Engineer: The target is a bacterial tetratricopeptide repeat protein.

Target sequence: MTAQLSDALHARISDLSEAGNELADDGDLAGAERTWLGAVPLLPEPAVQWEAYTWLWASIGDVRYDQDDFAGAADAFFNALNGAGGIENPFVHFMLGKALLRTDRRPRAIDELLRAYLLDDELFEIDDEGEELLQAMRDFGVRDI

Starting minibinder: MEIWEIVGEFDSLREFIEFLRELISDSSREEGREIVRELLRNGGVRRNPFLRRFLRKILRKLR

Predicted structure:
């Protein structure tokens, strides 16, 4: 069962999402962030019911992370985690864990990284920080990874 | 266009990433940039946040 946006609103959100993607693809991470932040208020309340909420906040978190705004990235991924589909999404747990580790919130970081691993361990094989993250988890006491 | 056909043939993200790394390694910087830009235009890739992130990082390295 899914709620649906009106056609006009869906098109508006899609246009902003795509504009942000193009800015990020071109390296304008701050511009992408501003564009996606502008799209979030357009979502009818409760905003967390929409998959777009989850995607927008995950995208915002991603570019904040690459701008070294790790605390802001963690905030964004927490929002994404609370949105539709967020808790089941290994990418959201993975990036939240990475951001938390960079802000020295290690116990929660390891918990999120373990959740990501149990959902999809391939992320740790592919991400350029993956082995470092696995080692951080082992150092914290996580076994059988 | 051949790249788009190949993207649909992988059983896992890891296999796709390994293939892509090899293809980029065998290409000039300019060729690599165009390959990544074409992949970023692919609808399925754009809807996959991990792939978008991975491809954006490669694109920046090829600048």
């Amino acid at each position: 069962m899914t709620a649906q946006l009106s056609d006009a609103l869906h098109a508006r959100i899609s246009d902003l999402s795509e504009a942000g993607n193009e800015l990020a693809d071109d390296g304008d991470l701050a511009g992408a962030e501003r564009t996606w932040l502008g799209a979030v208020p357009l979502l009818p309340e409760p905003a967390v019911q929409w998959e777009a909420y989850t995607w927008l906040w995950a995208s915002i978190g991603d570019v904040r992370y690459d701008q070294d705004d790790f605390a802001g990235a963690a905030d964004a991924f927490f929002n994404a985690l609370n949105g539709a589909g967020g808790i089941e999404n290994p990418f959201v747990h993975f990036m939240l864990g990475k951001a938390l580790l960079r802000t020295d919130r290690r116990p929660r970081a390891i918990d999120e990284l373990l959740r990501a691993y149990l959902l999809d361990d391939e992320l740790f094989e592919i991400d350029d920080e993956g082995e470092e993250l696995l080692q951080a988890m082992r150092d914290f006491g996580v076994r059988d990874i | 266009m051949e790249i788009w056909e190949i993207v649909g043939e992988f059983d896992s993200l890891r296999e796709f990433i390994e293939f892509l790394r090899e293809l980029i390694s065998d290409s000039s910087r300019e060729e690599g940039r165009e390959i990544v830009r074409e992949l970023l235009r692919n609808g399925g890739v754009r809807r996959n946040p991990f792939l978008r992130r991975f491809l954006r990082k490669i694109l920046r390295k090829l600048r």

Analyst: Every structure and binding outcome discussed here is computed rather than measured.

Engineer: The first candidate pairs S12K with F50D. Binder Ser12 grazes target Glu122, while Phe50, in helix 4, rests against target Phe91, Leu123 and Ile126. Is the pair predicted to harm or help the complex?

Analyst: To harm it greatly. No reliable binding arrangement emerges. Burying a carboxylate in that hydrophobic patch is probably costly, though S12K may contribute.

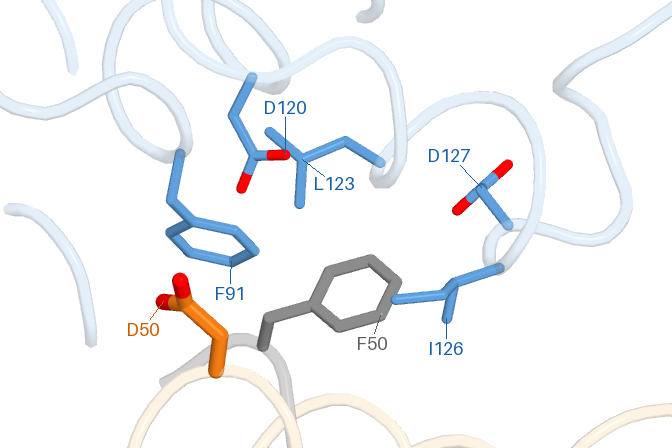
F50D, with the old side chain gray, the new one orange, and target residues including Phe91, Leu123 and Ile126 blue. Throughout, dashed lines are the polar contacts of just the one model drawn; the discussion ignores those that don't recur across predictions.

Engineer: Binder Arg56, in helix 4, lies against target Ala24 and Asp25 and forms a salt bridge with Asp62. Can R56Q out-bind the template, our best design so far?

Analyst: No, it is predicted to fall short, and its placement becomes uncertain. Neutral glutamine cannot keep the salt bridge, which may explain the loss.

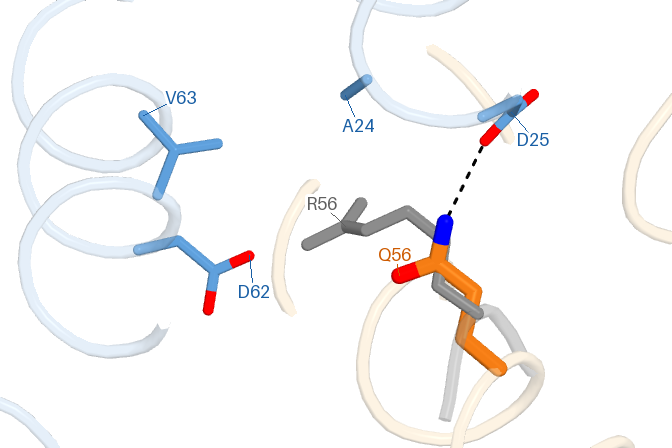
R56Q beside target Ala24, Asp25 and Asp62.

Engineer: Characterise the binding outcome of R56V, at the same site.

Analyst: Impaired binding is predicted, again without a dependable arrangement. Valine presumably lacks both the reach and the charge for these target aspartates.

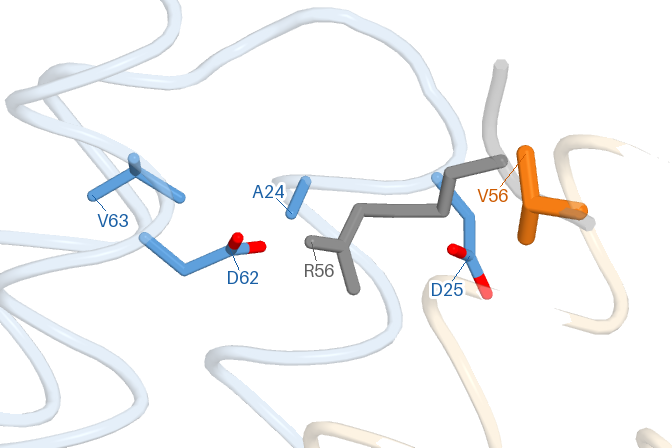
R56V beside target Ala24, Asp25 and Asp62.

Engineer: What would you anticipate from R56F together with R47L, where the binder's loop arginine just brushes target Trp55?

Analyst: A decline in predicted binding, with no clear docking. Aromatic bulk seems no replacement for Arg56's charge, although the two substitutions cannot be separated.

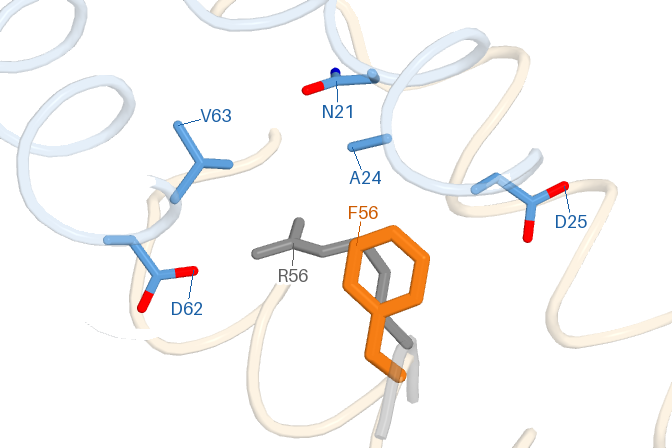
R56F near target Asn21, Asp25 and Asp62.

Engineer: Next come R14K and R47H. Binder Arg14, in helix 2, pairs with target Glu125 and touches Ile126, while binder Arg47 skims target Trp55. Harmful or helpful?

Analyst: Helpful in the prediction, so this becomes the template. Lys14 keeps the salt bridge and lies along target Glu122, Glu125 and Ile126, and His47 settles against target Trp55. Binder Arg52 also trades a hydrogen bond to target Ser59 for a salt bridge with Asp25. Closer packing at either substituted site could be responsible.

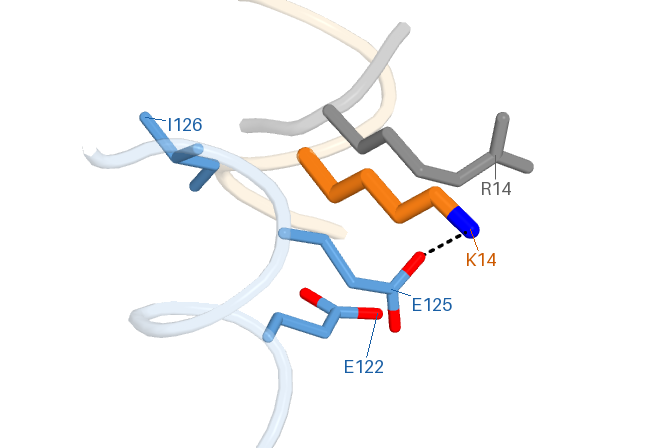
R14K with target Glu122, Glu125 and Ile126.

Engineer: Can R56I with L59M out-bind this template? Binder Arg56 still bridges to target Asp62, and Leu59, further along helix 4, scarcely reaches target Asp25.

Analyst: No, it is predicted to fall far short and cannot be placed reliably. Every uncharged replacement for Arg56 so far accompanies a loss, suggesting its charge matters, though L59M may add damage.

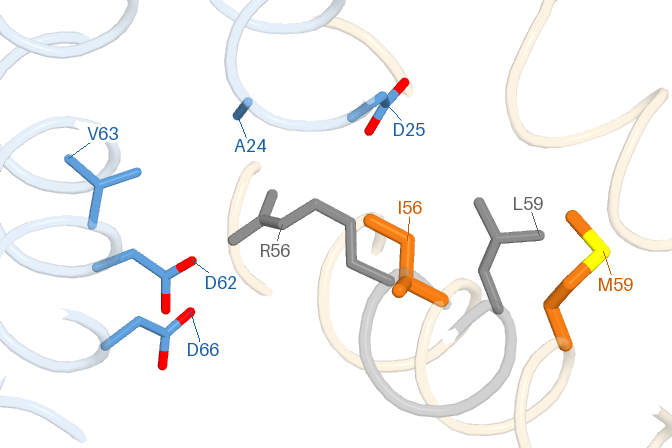
R56I and L59M near target Asp25, Asp62 and Asp66.

Engineer: Characterise the outcome of R53K. Binder Arg53, in helix 4, forms salt bridges with target Asp62 and Asp66, touches Met95 and sits near the similarly charged Lys98.

Analyst: Impaired binding, as modelled. Lysine retains the salt bridges but loses the packing against target Met95, so charge alone appears insufficient here.

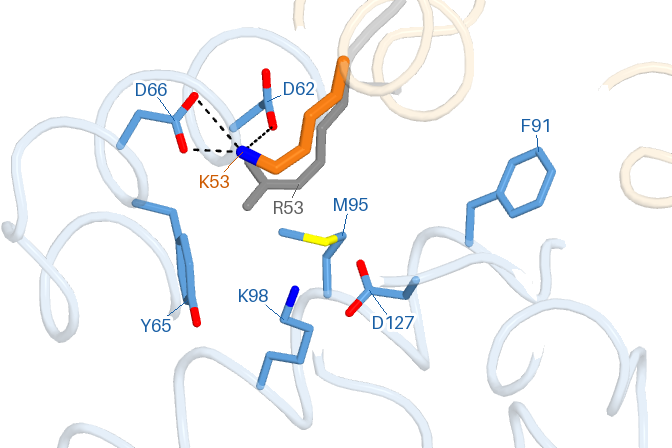
R53K among target Asp62, Asp66, Met95 and Lys98.

Engineer: What would you expect from R46Q plus R52N? Binder Arg46, in a loop, pairs with target Glu18, and Arg52, in helix 4, with target Asp25. Both hydrogen-bond to target Asn21.

Analyst: A predicted decline. Neither new residue holds a lasting contact, the binder shifts, and its His47 leaves target Trp55. The shorter, neutral amides probably fail to anchor it to this acidic region.

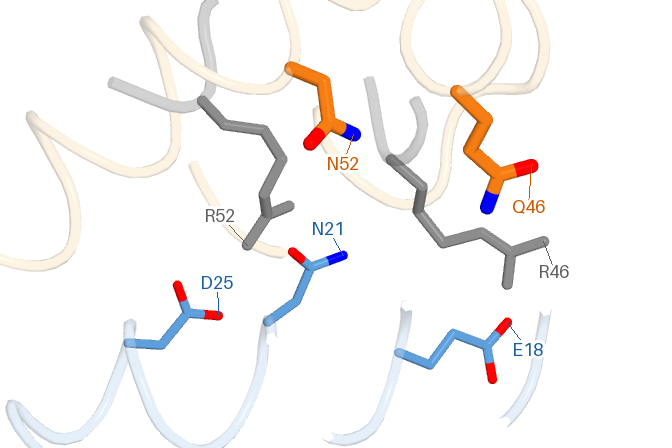
R52N and R46Q with target Glu18, Asn21 and Asp25.

Engineer: Is R52N with R53Q harmful or helpful? Between them, these binder arginines engage target Asp25, Asp62 and Asp66.

Analyst: Very harmful, by prediction, leaving no convincing complex. Removing neighbouring positive charges likely deprives those aspartates of partners.

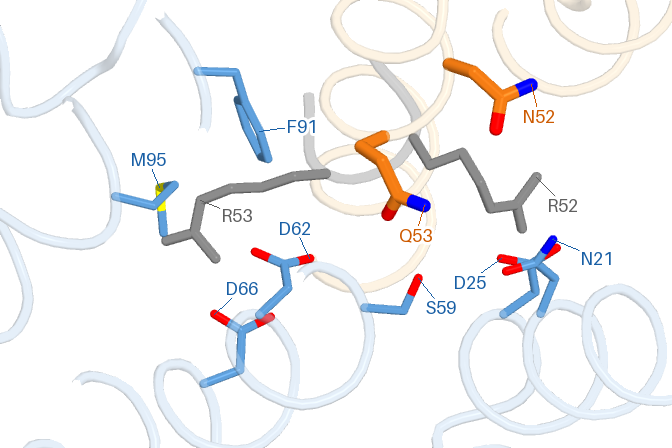
R53Q and R52N near target Asp25, Asp62 and Asp66.

Engineer: Can a candidate with R46V, F50I and R52L out-bind the template? The binder's arginines pair with target Glu18 and Asp25, and its Phe50 covers target Phe91, Leu123 and Ile126.

Analyst: No, its computed binding falls far short, with no trustworthy placement. Lost salt bridges are a plausible cause, but the isoleucine's share is unknown.

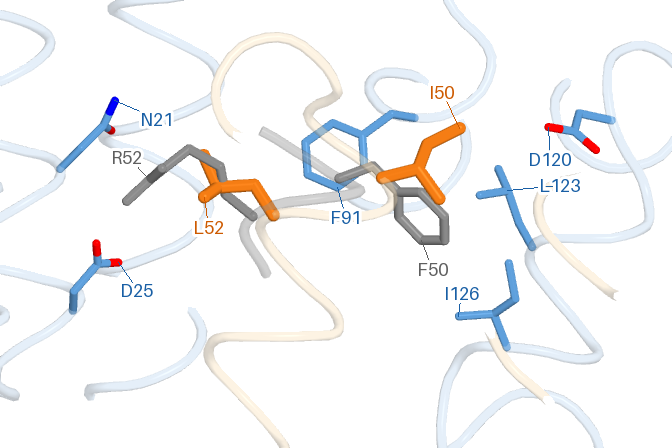
F50I and R52L with target Asp25, Phe91, Leu123 and Ile126.

Engineer: Characterise F54Y with R63E. Binder Phe54, in helix 4, leans on target Ile126, and the binder's terminal Arg63 has no stable contact.

Analyst: Improved binding is predicted, and both enter the template. Tyr54 keeps target Ile126 and adds a hydrogen bond to Asp127, while binder Phe50 moves from target Leu123 and Ile126 toward Ala58. The added hydroxyl is an appealing explanation, but binder Glu63, though it lacks a steady partner, could act indirectly.

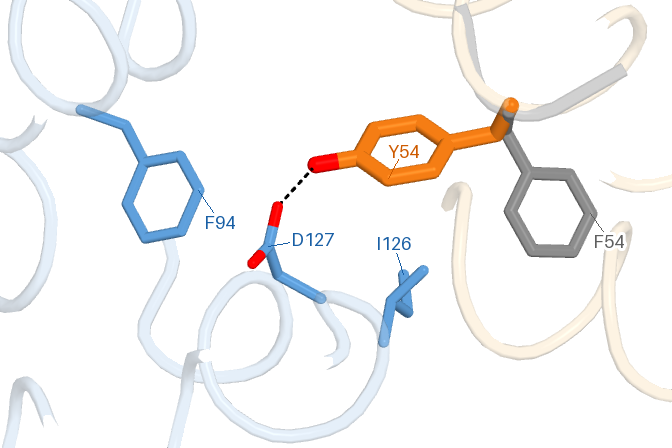
F54Y beside target Phe94, Ile126 and Asp127.

Engineer: What would you anticipate from I17L? Binder Ile17, in helix 2, only grazes target Ile126.

Analyst: A predicted improvement, which carries forward. Leu17 now nestles against target Ile126. Leucine is the same size but branches further from the backbone, which probably fits this surface better.

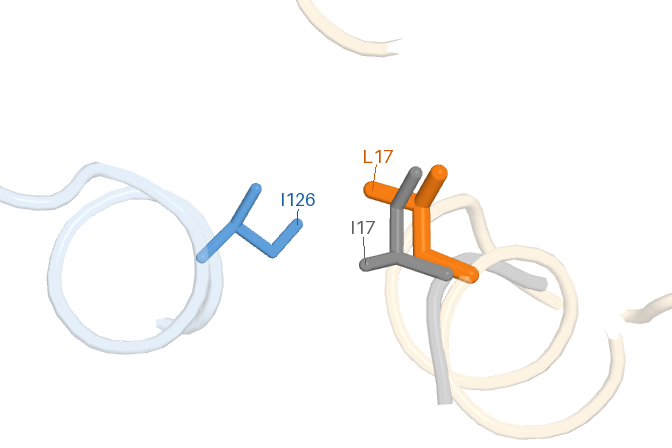
I17L beside target Ile126.

Engineer: Are E9Q, F50A and R53K together harmful or helpful? Binder Glu9, in helix 1, has no steady contact. Phe50 now touches target Ala58, Phe77, Phe91, Val92 and Met95, and Arg53 still bridges target Asp62 and Asp66.

Analyst: Neither; the prediction is roughly neutral, so the template stays. Gln9 remains unengaged, Ala50 keeps only target Phe91, and Lys53 holds the salt bridges while touching target Phe91 and Met95. Perhaps the smaller neighbour lets lysine pack better than it does with Phe50 present.

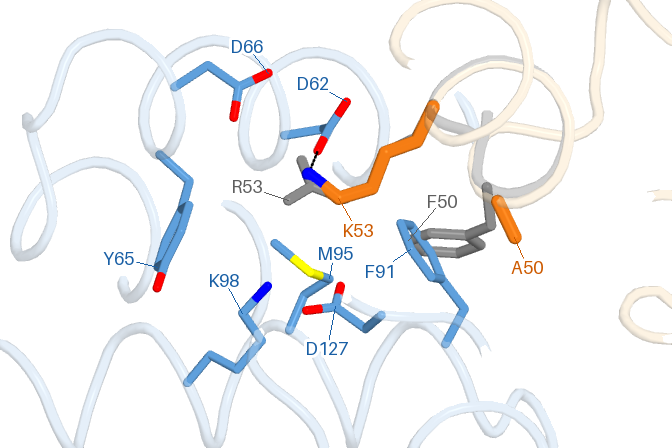
R53K and F50A among target Asp62, Asp66, Phe91 and Met95.

Engineer: Can R53Y, replacing that same bridging arginine, out-bind the template?

Analyst: No, it is expected to fall short. Tyrosine packs against target Asp62 and Met95 and hydrogen-bonds to Lys98, but the salt bridges vanish, as does binder Arg56's bridge to target Asp62. The hydrogen bond apparently cannot repay the lost charge pairing.

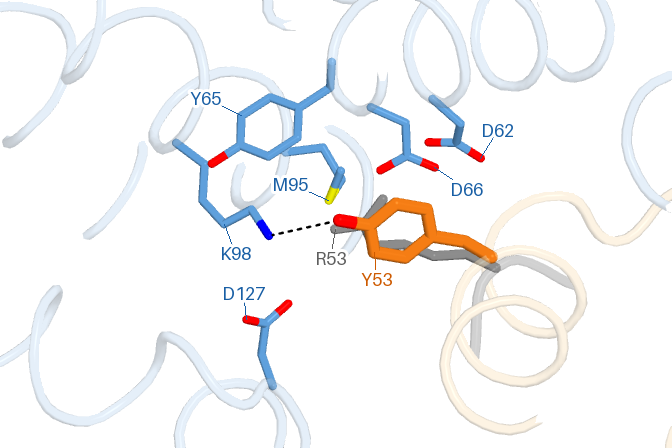
R53Y among target Asp62, Asp66, Met95 and Lys98.

Engineer: Characterise P49V combined with F50A and R53K. Binder Pro49, early in helix 4, contacts target Trp55, Ala58 and Ser59, while binder Phe50 and Arg53 face the hydrophobic patch and aspartates as before.

Analyst: Improved binding is predicted, and this becomes the template. Val49 touches target Trp55, Ala58 and Phe91, while Ala50 and Lys53 repeat their contacts from the E9Q candidate. That comparison points toward valine's hydrophobic fit, although P49V never appears alone.

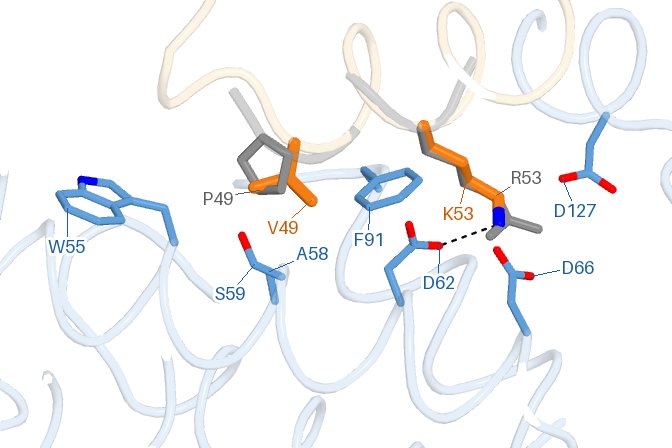
R53K and P49V with target Trp55, Ala58, Asp62 and Phe91.

Engineer: What would you expect from S12R, L40H and A50F? Binder Ser12, in a loop, now hydrogen-bonds to target Glu122. Leu40, in helix 3, touches target Asp25, and Ala50 touches target Phe91.

Analyst: A large predicted decline. Arg12 pairs with target Glu122 and Glu125, His40 meets target Asn21, and Phe50 covers target Phe91, Leu123 and Ile126. Meanwhile, binder Arg52 loses its bridge to target Asp25, and binder Arg46 its backbone hydrogen bond to target Asn21. Those losses may matter, but the contacts do not readily explain so large a drop.

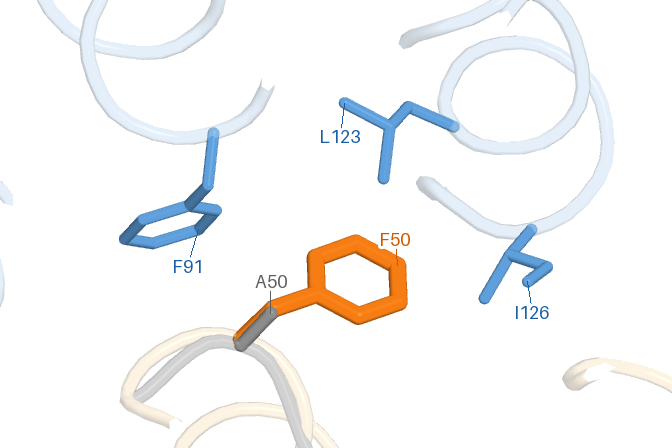
A50F beside target Phe91, Leu123 and Ile126.

Engineer: Which design is best overall?

Analyst: The one carrying R14K, I17L, R47H, P49V, F50A, R53K, F54Y and R63E. It has a confidently modelled interface and is predicted to bind far better than the start.

Its sequence: MEIWEIVGEFDSLKEFLEFLRELISDSSREEGREIVRELLRNGGVRHNVALRKYLRKILRKLE

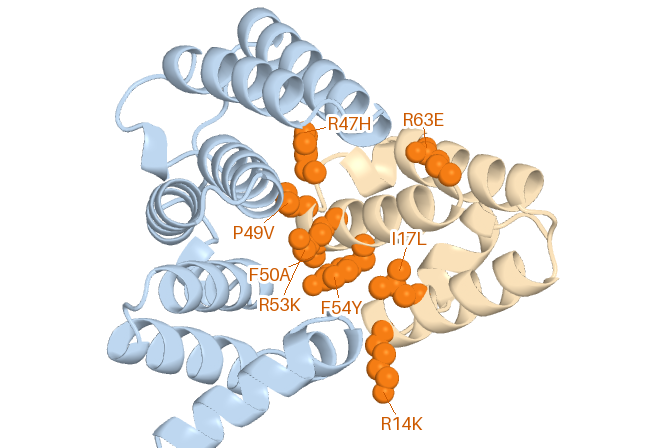
The whole final complex, with the target pale blue, the binder pale orange and side chains that differ from the start as orange spheres.

Engineer: What does this target want from a binder?

Analyst: The predictions favor long, positive side chains at binder positions 52, 53 and 56, facing target Asp25, Asp62 and Asp66. That means arginine at 52 and 56, and either arginine at 53 or lysine accompanied by Ala50.

They also favor well-fitted packing: binder His47 and Val49 against target Trp55, Val49 and Ala50 against target Phe91, and Leu13 and Leu17 against target Ile126. Binder Lys14 and Tyr54 combine packing there with polar bonds to target Glu125 and Asp127, respectively. Of these substitutions, only I17L shows a benefit in isolation.

They disfavor uncharged residues at binder positions 53 and 56 and, on evidence from combined substitutions, removing Arg46 and Arg52 or placing an acid at 50. Extra contacts alone do not ensure better predicted binding.